The target is a BolA-like protein from Pezizomycotina.

Target sequence: MEDAIREKITTHLAPRTLQIHNDSHLHAHHSAMRGVTSRETHFRVVISSDAFKGKMQPARHRLVYGLLKDEMAKEGGIHALQLRTMTLEEEDKRREKEEEAEERARTCKD

Starting nanobody, numbered sequentially along the chain: EVQLLESGGGEVQPGGSLRLSCAASGFTFSKRPVSWYRQAPGKQREWVSTINIDGFTLYAESVKGRFTISRDNAKNTLYLQMSSLRAEDTAVYYCAAIEYRLRKGSTSVITGHYYWGQGTLVTVKP

In silico complex, binder last:
């Protein structure tokens, strides 16, 4: 399942950054009690792509869900998908703020 | 090495049409998504459109319905058909391809490296 998510997102959205967190093991206790054996059902996905420019978050999420509709509809497929979407500009601005905060903290401690 | 060569730019009146081309070499063109970007004077480079391996297309809202991206894998060529052009479409247009590096782990991380052409100028006369 992770490989399918990776292939579809890289192929269709041309992301600069893609992170795929497989959280299925955190939910295995509920699944094991009911005899579910799938290990690839819960994902958190972080995507930076200029394909999101000019789109509000609901539209960005609909785009990604549309790409993954078969994986979400399939038995034993994706049961939970959490998305974090950014444009490249949004990603760059977040990195700049993080670097400034790290530098300010380092300067204060030294 | 990766080369991307844009052509087809020029001057056009508002409401006019142009077709841009990008000749690609140095990589397996048919196996990669490819994109158009543009940069107007004094502005940051902005994404215009992407076409994937399967022919799936994405457009920036500002060009949707007016621009059509296409590819010819036999000729290693990317196209942008522009119509209903406006003054705000004046920019240098760039072809782009992305190479990915994958780091597998409990979190899989993919990072993209961009290759750019030199650009072709589109001017929409006032």

None of these binders was made or tested; all structures and binding effects are predictions.

## Round 1: position 100

The edit is Tyr100 to Phe in the binder's CDR3. The tyrosine lies against target Thr10, Ala14 and Pro15 and hydrogen-bonds to the Pro15 backbone. Predicted binding is much weaker, and the starting design remains the parent. The variant has no reliable bound structure. Since Phe lacks only the hydroxyl, that group's hydrogen bond is probably an important anchor.

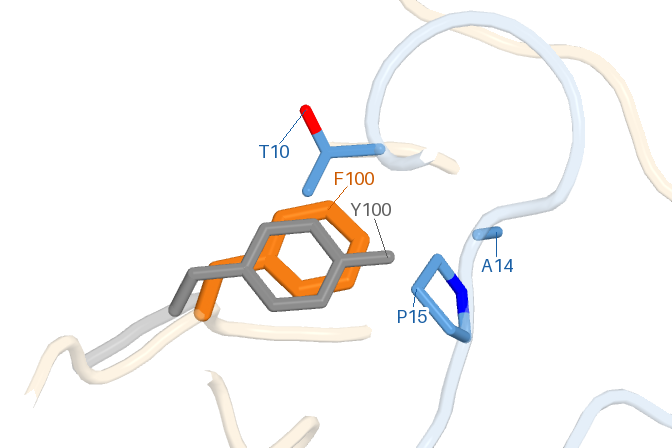
Tyr100 to Phe, with the old side chain in gray, the new one in orange, and target Thr10, Ala14 and Pro15 in blue. Throughout, dashed lines are the polar contacts of just the one model drawn; the discussion ignores those that don't recur across predictions.

## Round 2: position 104

Lys104 to Gly changes a CDR3 residue that has no consistent contact with the target. The edit is predicted to be damaging and is dropped. Glycine makes no lasting contact either, so contacts do not explain the result. A looser loop or the lost positive charge may contribute.

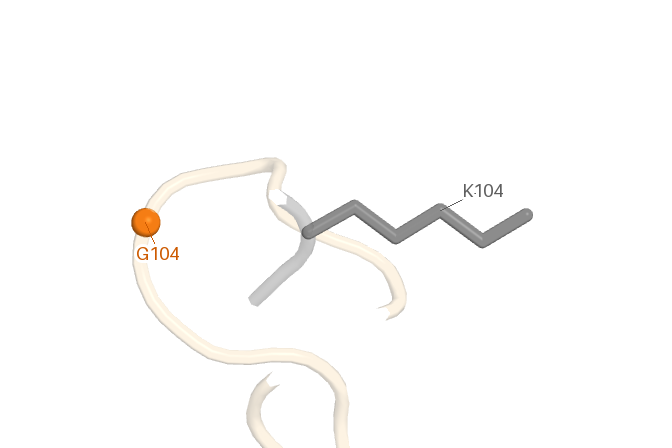
Lys104 to Gly, with the old binder overlaid on the new pose and no target residue near enough to draw.

## Round 3: positions 52 and 108

Asn52 to Tyr in CDR2 comes with Ser108 to Lys in CDR3. Asn52 touches target Thr11 and His12, hydrogen-bonding to the latter, while Ser108 hydrogen-bonds to target Glu2 and pairs backbones with target Ile20. The combination is predicted to be severely damaging, so the parent stays. No dependable complex emerges. Both edits put bulk where a small polar residue sat, and either could be responsible.

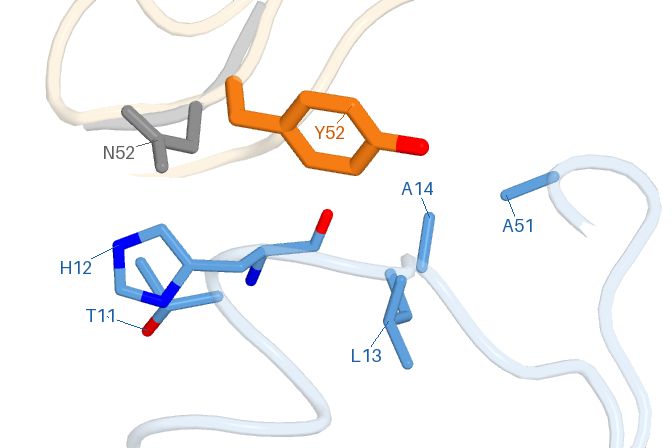
Asn52 to Tyr, shown with target Thr11, His12, Leu13, Ala14 and Ala51.

## Round 4: positions 98 and 102

CDR3 receives Ile98 to Met and Leu102 to Tyr. In the parent, Ile98 rests on target Ala14 and Leu102 on target Arg6. Predicted binding is stronger, and both edits pass into the new parent.

Met98 only grazes target Ala14, Pro15 and Arg16, while Tyr102 lies against Arg6. Elsewhere, binder Asp54 gains a hydrogen bond to target His12, and binder Tyr114 loses its packing against target Arg16 and Leu88. An aromatic ring suits arginine's flat, charged end, which may explain the gain, but the effects of the two edits cannot be separated here.

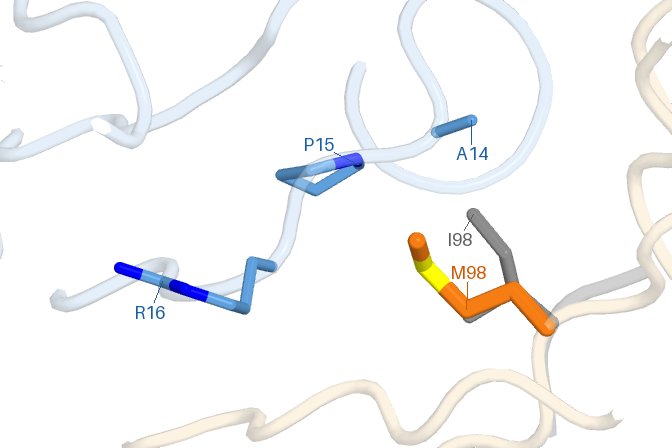
Ile98 to Met beside target Ala14, Pro15 and Arg16.

## Round 5: positions 52 and 56

Asn52 to Tyr is now paired with Phe56 to Ile. Both original CDR2 residues touch target His12, and Asn52 hydrogen-bonds to its backbone. The result is far weaker predicted binding, and neither edit is kept. The binder cannot be placed with confidence. Tyr52 is shared with round 3, which suggests crowding near His12, although losing the Phe56 ring could also matter.

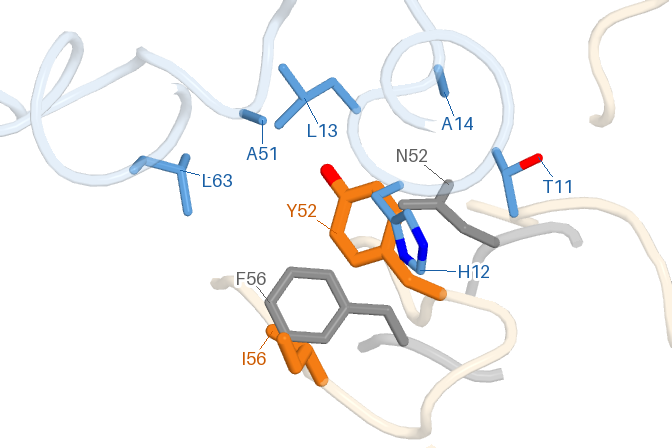
Asn52 to Tyr and Phe56 to Ile, with target Thr11 through Ala14, Ala51 and Leu63.

## Round 6: position 112

Gly112 to Met adds a side chain where the CDR3 backbone hydrogen-bonds to the backbone of target Arg16. This is predicted to be highly damaging, leaving the parent unchanged. No convincing binding mode is found. Glycine probably allows a close approach, or a backbone conformation, that methionine cannot match.

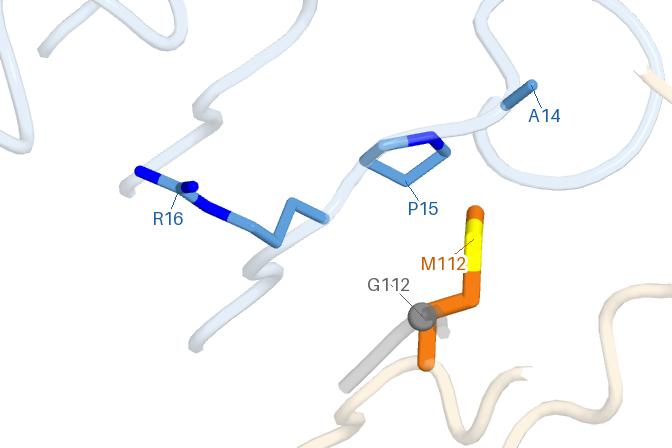
Gly112 to Met, drawn with target Ala14, Pro15 and Arg16.

## Round 7: position 33

In CDR1, Pro33 to Trp replaces a compact residue that sits against target Ala14. Binding is predicted to weaken, so proline stays. The tryptophan reaches target Thr10 and Thr11 as well as Ala14, and binder Tyr114 regains contact with target Arg16. However, binder Asn52 and Asp54 lose their hydrogen bonds to target His12, and Asn52 also loses its packing there. The large ring seems to gain surface at the expense of CDR2's polar contacts.

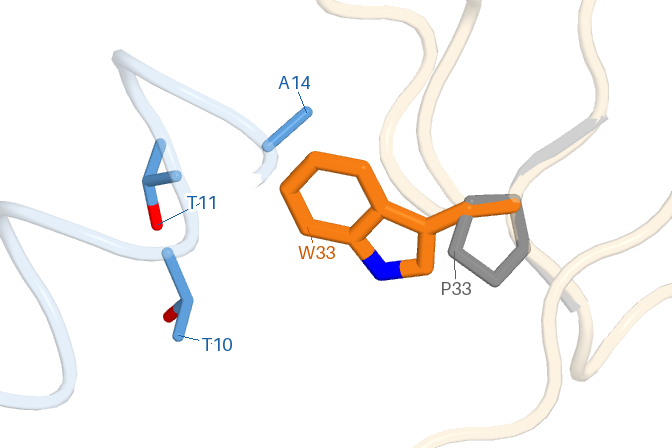
Pro33 to Trp near target Thr10, Thr11 and Ala14, with the old binder overlaid on the new pose.

## Round 8: positions 54 and 104

The edits are Asp54 to Glu in CDR2 and Lys104 to Val in CDR3. Asp54 touches target Thr11 and His12 and hydrogen-bonds to His12; Lys104 just brushes target Asp3. Predicted binding falls sharply, and the pair is discarded. With no trustworthy complex, the cause is uncertain. The longer acid may overshoot His12, or valine may remove a useful attraction to Asp3.

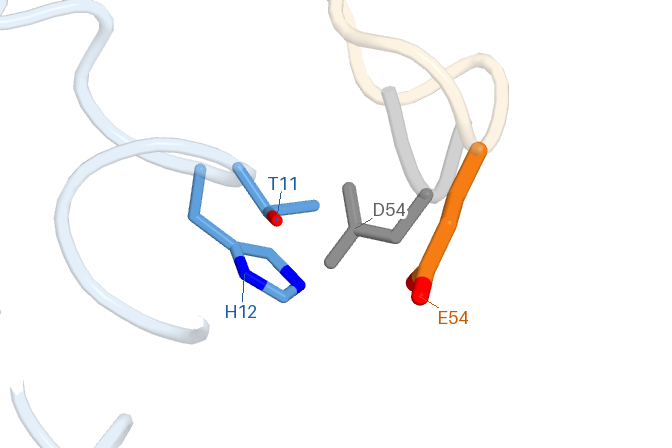
Asp54 to Glu alongside target Thr11 and His12.

## Round 9: position 108

Ser108 to Thr adds a methyl group to the CDR3 residue that hydrogen-bonds to target Glu2 and the target Ile20 backbone. The edit is predicted to be damaging and is not carried forward. Threonine keeps both bonds, so the contacts offer no explanation. Its branched side chain may fit less comfortably between the paired backbones' neighboring side chains.

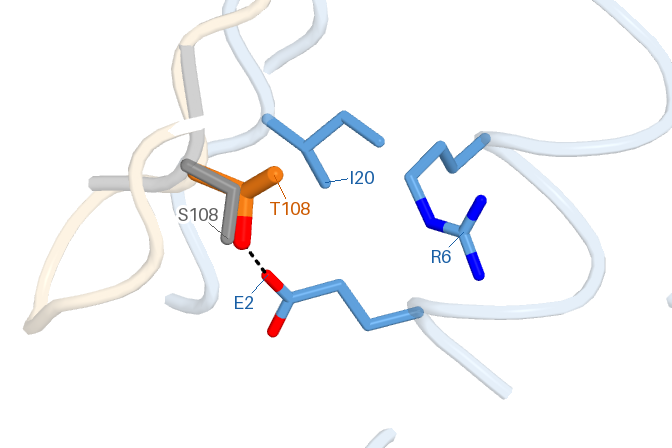
Ser108 to Thr, with target Glu2, Arg6 and Ile20.

## Round 10: position 102

Tyr102 to Val shortens the CDR3 side chain that lies against target Arg6. Predicted binding is much weaker, and the parent keeps its tyrosine. Valine makes no persistent target contact, and binder Asp54 loses its hydrogen bond to target His12. New contacts from binder Trp47 to target Ala51 and binder Leu58 to target Leu13 do not compensate. Position 102 apparently needs enough length to reach Arg6, which both Leu and Tyr provide.

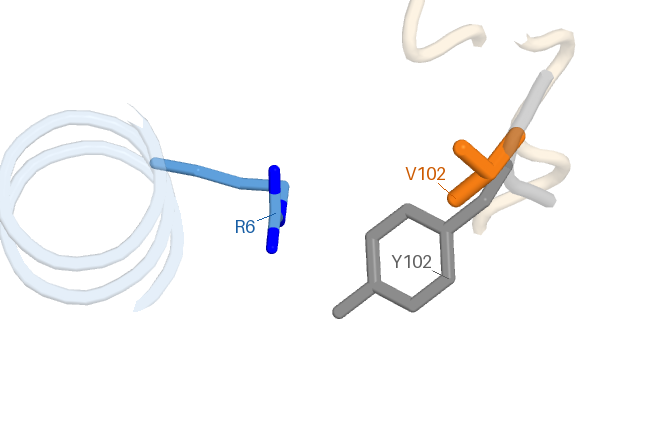
Tyr102 to Val, shown with target Arg6.

## Round 11: positions 58 and 110

Leu58 to Phe in CDR2 accompanies Ile110 to Val in CDR3. Leu58 touches target Ala51, while Ile110 contacts target Arg6 and Leu18 and pairs with the Leu18 backbone. Together the edits are predicted to be advantageous, and this variant becomes the parent.

The new residues keep the same partners, so the contacts do not reveal the source of the gain. Phenylalanine may cover Ala51 more fully, or valine may fit more neatly while retaining the branching that favors an extended strand.

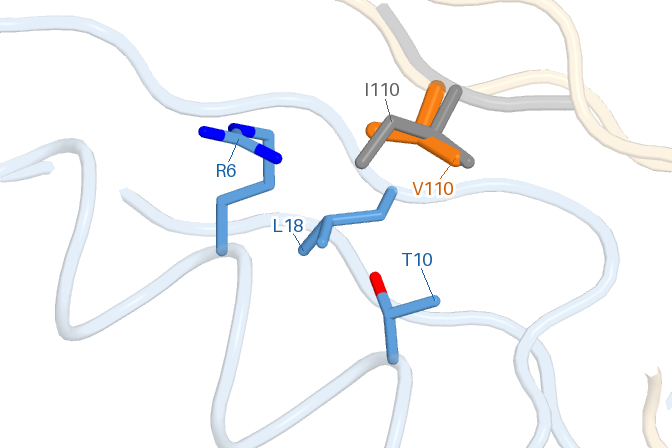
Ile110 to Val among target Arg6, Thr10 and Leu18.

## Round 12: positions 56 and 98

This round combines Phe56 to Tyr with Met98 to Phe. Phe56 in CDR2 leans on target His12, and Met98 in CDR3 now rests against target Arg16. The prediction is for far weaker binding, so the parent stands.

Tyr56 still touches His12, but Phe98 leaves Arg16 and only skims target Ala14, while binder Tyr114 picks up contact with Arg16. A rigid ring may be unable to follow methionine's flexible path, though the added hydroxyl at position 56 could also carry a cost.

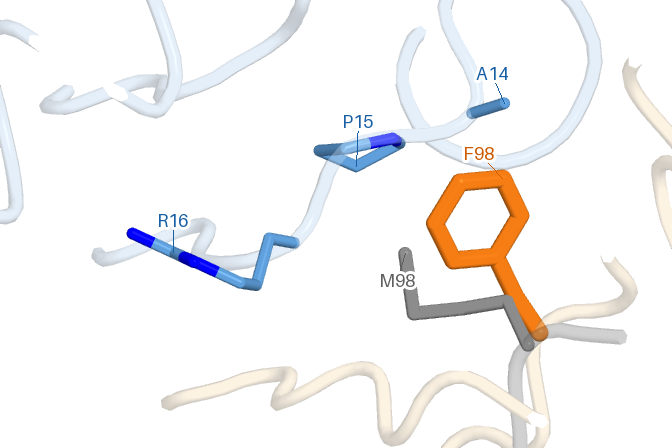
Met98 to Phe, with target Ala14, Pro15 and Arg16.

## Round 13: positions 56 and 98 again

Phe56 to His and Met98 to Glu make the same binder sites, which contact target His12 and Arg16 respectively, more polar. The pair is predicted to be strongly damaging and is set aside. No reliable docking arrangement results. Although glutamate could in principle pair with Arg16, one or both sites seem to depend on nonpolar packing.

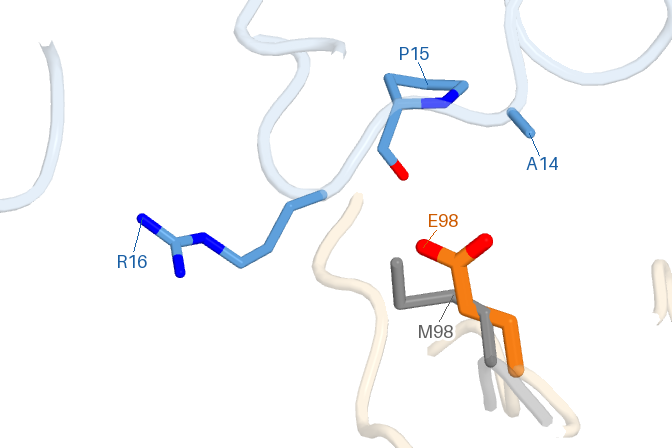
Met98 to Glu, drawn with target Ala14, Pro15 and Arg16.

## Round 14: positions 107 and 108

Thr107 to Ile and Ser108 to His alter neighbors in CDR3. Thr107 touches and hydrogen-bonds to target His21; Ser108 bonds to target Glu2 and the target Ile20 backbone. Predicted binding is weaker, and both edits are dropped. Ile107 still touches His21, and His108 rests on Glu2 and keeps the backbone pairing. The hydrogen bonds to His21 and Glu2 are gone, however, and packing alone may not replace them.

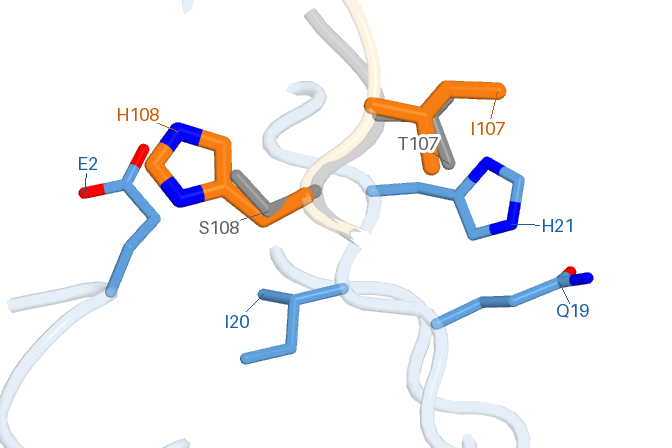
Thr107 to Ile and Ser108 to His beside target Glu2, Gln19, Ile20 and His21.

## Round 15: positions 53 and 54

CDR2 receives Ile53 to His and Asp54 to Leu. Both original residues touch target Thr11, and Asp54 also contacts and hydrogen-bonds to target His12. The combination is predicted to be damaging, so the parent is retained.

His53 and Leu54 touch only Thr11, and binder Asn52 leaves His12 to bond with the Thr11 backbone. Binder Tyr100 gains a hydrogen bond to the target Ala14 backbone, and binder Ser108 gains packing against target Glu2. The reduced hold on His12 probably outweighs these additions, echoing round 7.

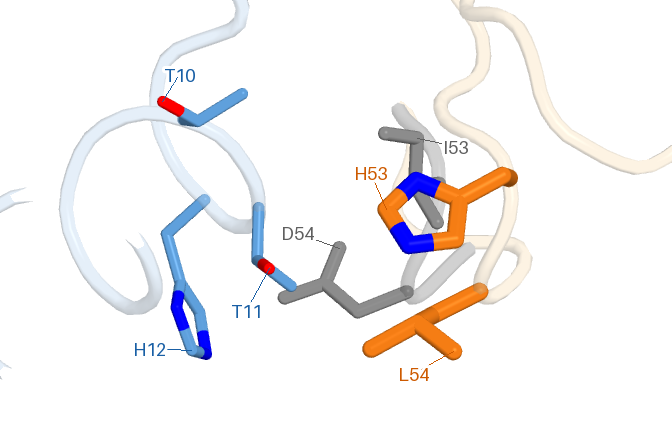
Ile53 to His and Asp54 to Leu, with target Thr10, Thr11 and His12.

## Round 16: position 114

Tyr114 to Arg changes a CDR3 residue in only faint contact with target Leu88. Predicted binding is much weaker, and tyrosine stays. The variant lacks a well-defined bound position, which so slight a contact does not explain. The ring may support the loop's shape, or the new positive charge may be repelled by target Arg16.

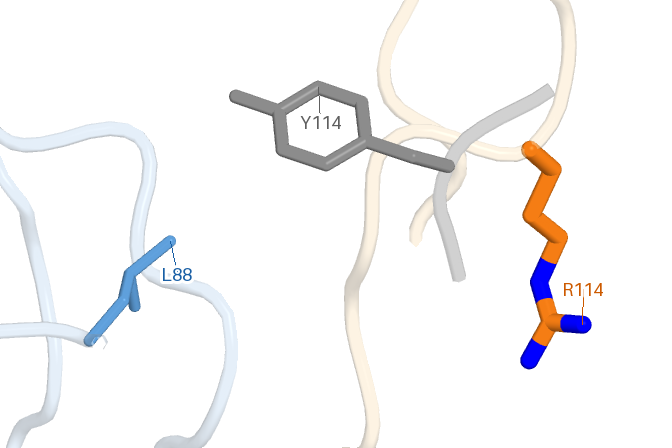
Tyr114 to Arg, shown with target Leu88.

## Round 17: position 107

Thr107 to Ser removes a methyl group from the CDR3 residue that touches and hydrogen-bonds to target His21. The edit is predicted to be tolerated, with essentially no change, and the parent keeps threonine. Ser107 touches His21 without the hydrogen bond, while binder Ser108 gains packing against target Glu2. The His21 bond therefore looks dispensable, suggesting that the loss in round 14 comes from His108 or the bulk of Ile107.

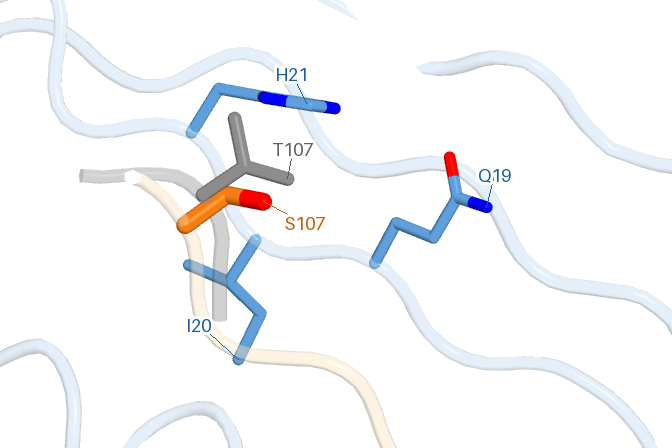
Thr107 to Ser next to target Gln19, Ile20 and His21.

## Round 18: position 52

Asn52 to Ser shortens the CDR2 residue that touches target His12 and hydrogen-bonds to its backbone. Predicted binding is stronger, and the edit is kept.

Serine preserves both interactions, and binder Ile53 and Asp54 gain backbone hydrogen bonds to the backbone of target Thr11. Binder Phe58 now reaches target Asp50, while framework Tyr37 loses its hydrogen bond to that residue. The smaller side chain probably lets CDR2 settle closer to the target helix, consistent with the losses in both variants carrying Tyr52.

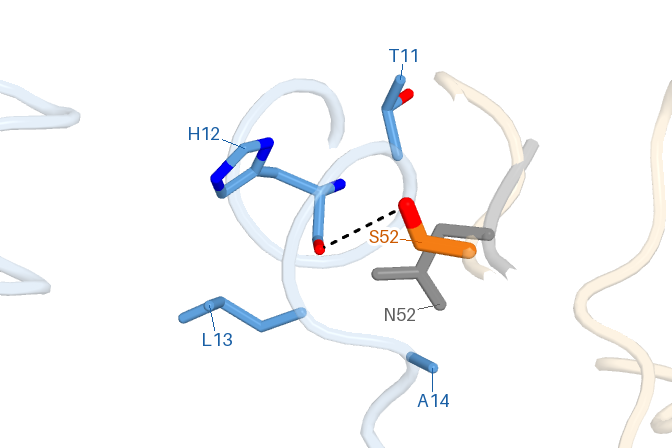
Asn52 to Ser, with target Thr11, His12, Leu13 and Ala14.

## The resulting design

The best design overall carries Asn52 to Ser, Leu58 to Phe, Ile98 to Met, Leu102 to Tyr and Ile110 to Val. Its predicted binding is much stronger than that of the starting design, and its interface is modelled with confidence.

Final sequence: EVQLLESGGGEVQPGGSLRLSCAASGFTFSKRPVSWYRQAPGKQREWVSTISIDGFTFYAESVKGRFTISRDNAKNTLYLQMSSLRAEDTAVYYCAAMEYRYRKGSTSVVTGHYYWGQGTLVTVKP

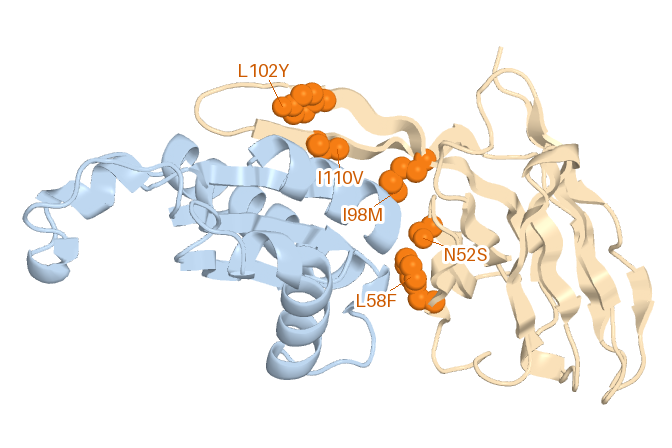
The whole final complex, with the target in pale blue, the binder in pale orange and side chains that differ from the start as orange spheres.

## What this target wants

The predictions favor a CDR3 that pairs backbones with the target strand, joining binder positions 108, 110 and 112 to target Ile20, Leu18 and Arg16. Compact residues suit this stretch: Ser108, Val110 and Gly112. Nearby, the preferred binder side chains are Tyr100, whose hydroxyl appears to anchor it to target Pro15, Tyr102 against target Arg6, and flexible Met98 against target Arg16.

In CDR2, the predictions favor a small polar residue at 52 and Asp54 hydrogen-bonding around target Thr11 and His12, with Phe56 against His12 and Phe58 over target Asp50 and Ala51. The preferences at 54, 56, 58, 98 and 110 rest on paired edits and are less certain.

On the same predicted evidence, a binder should avoid added bulk at 33, 52, 108 and 112, a short side chain at 102, and trading hydrogen bonds to target His12 for extra packing. Binder Lys104, which ends in a salt bridge with target Asp3, and Tyr114 are best retained, even where their contacts look slight.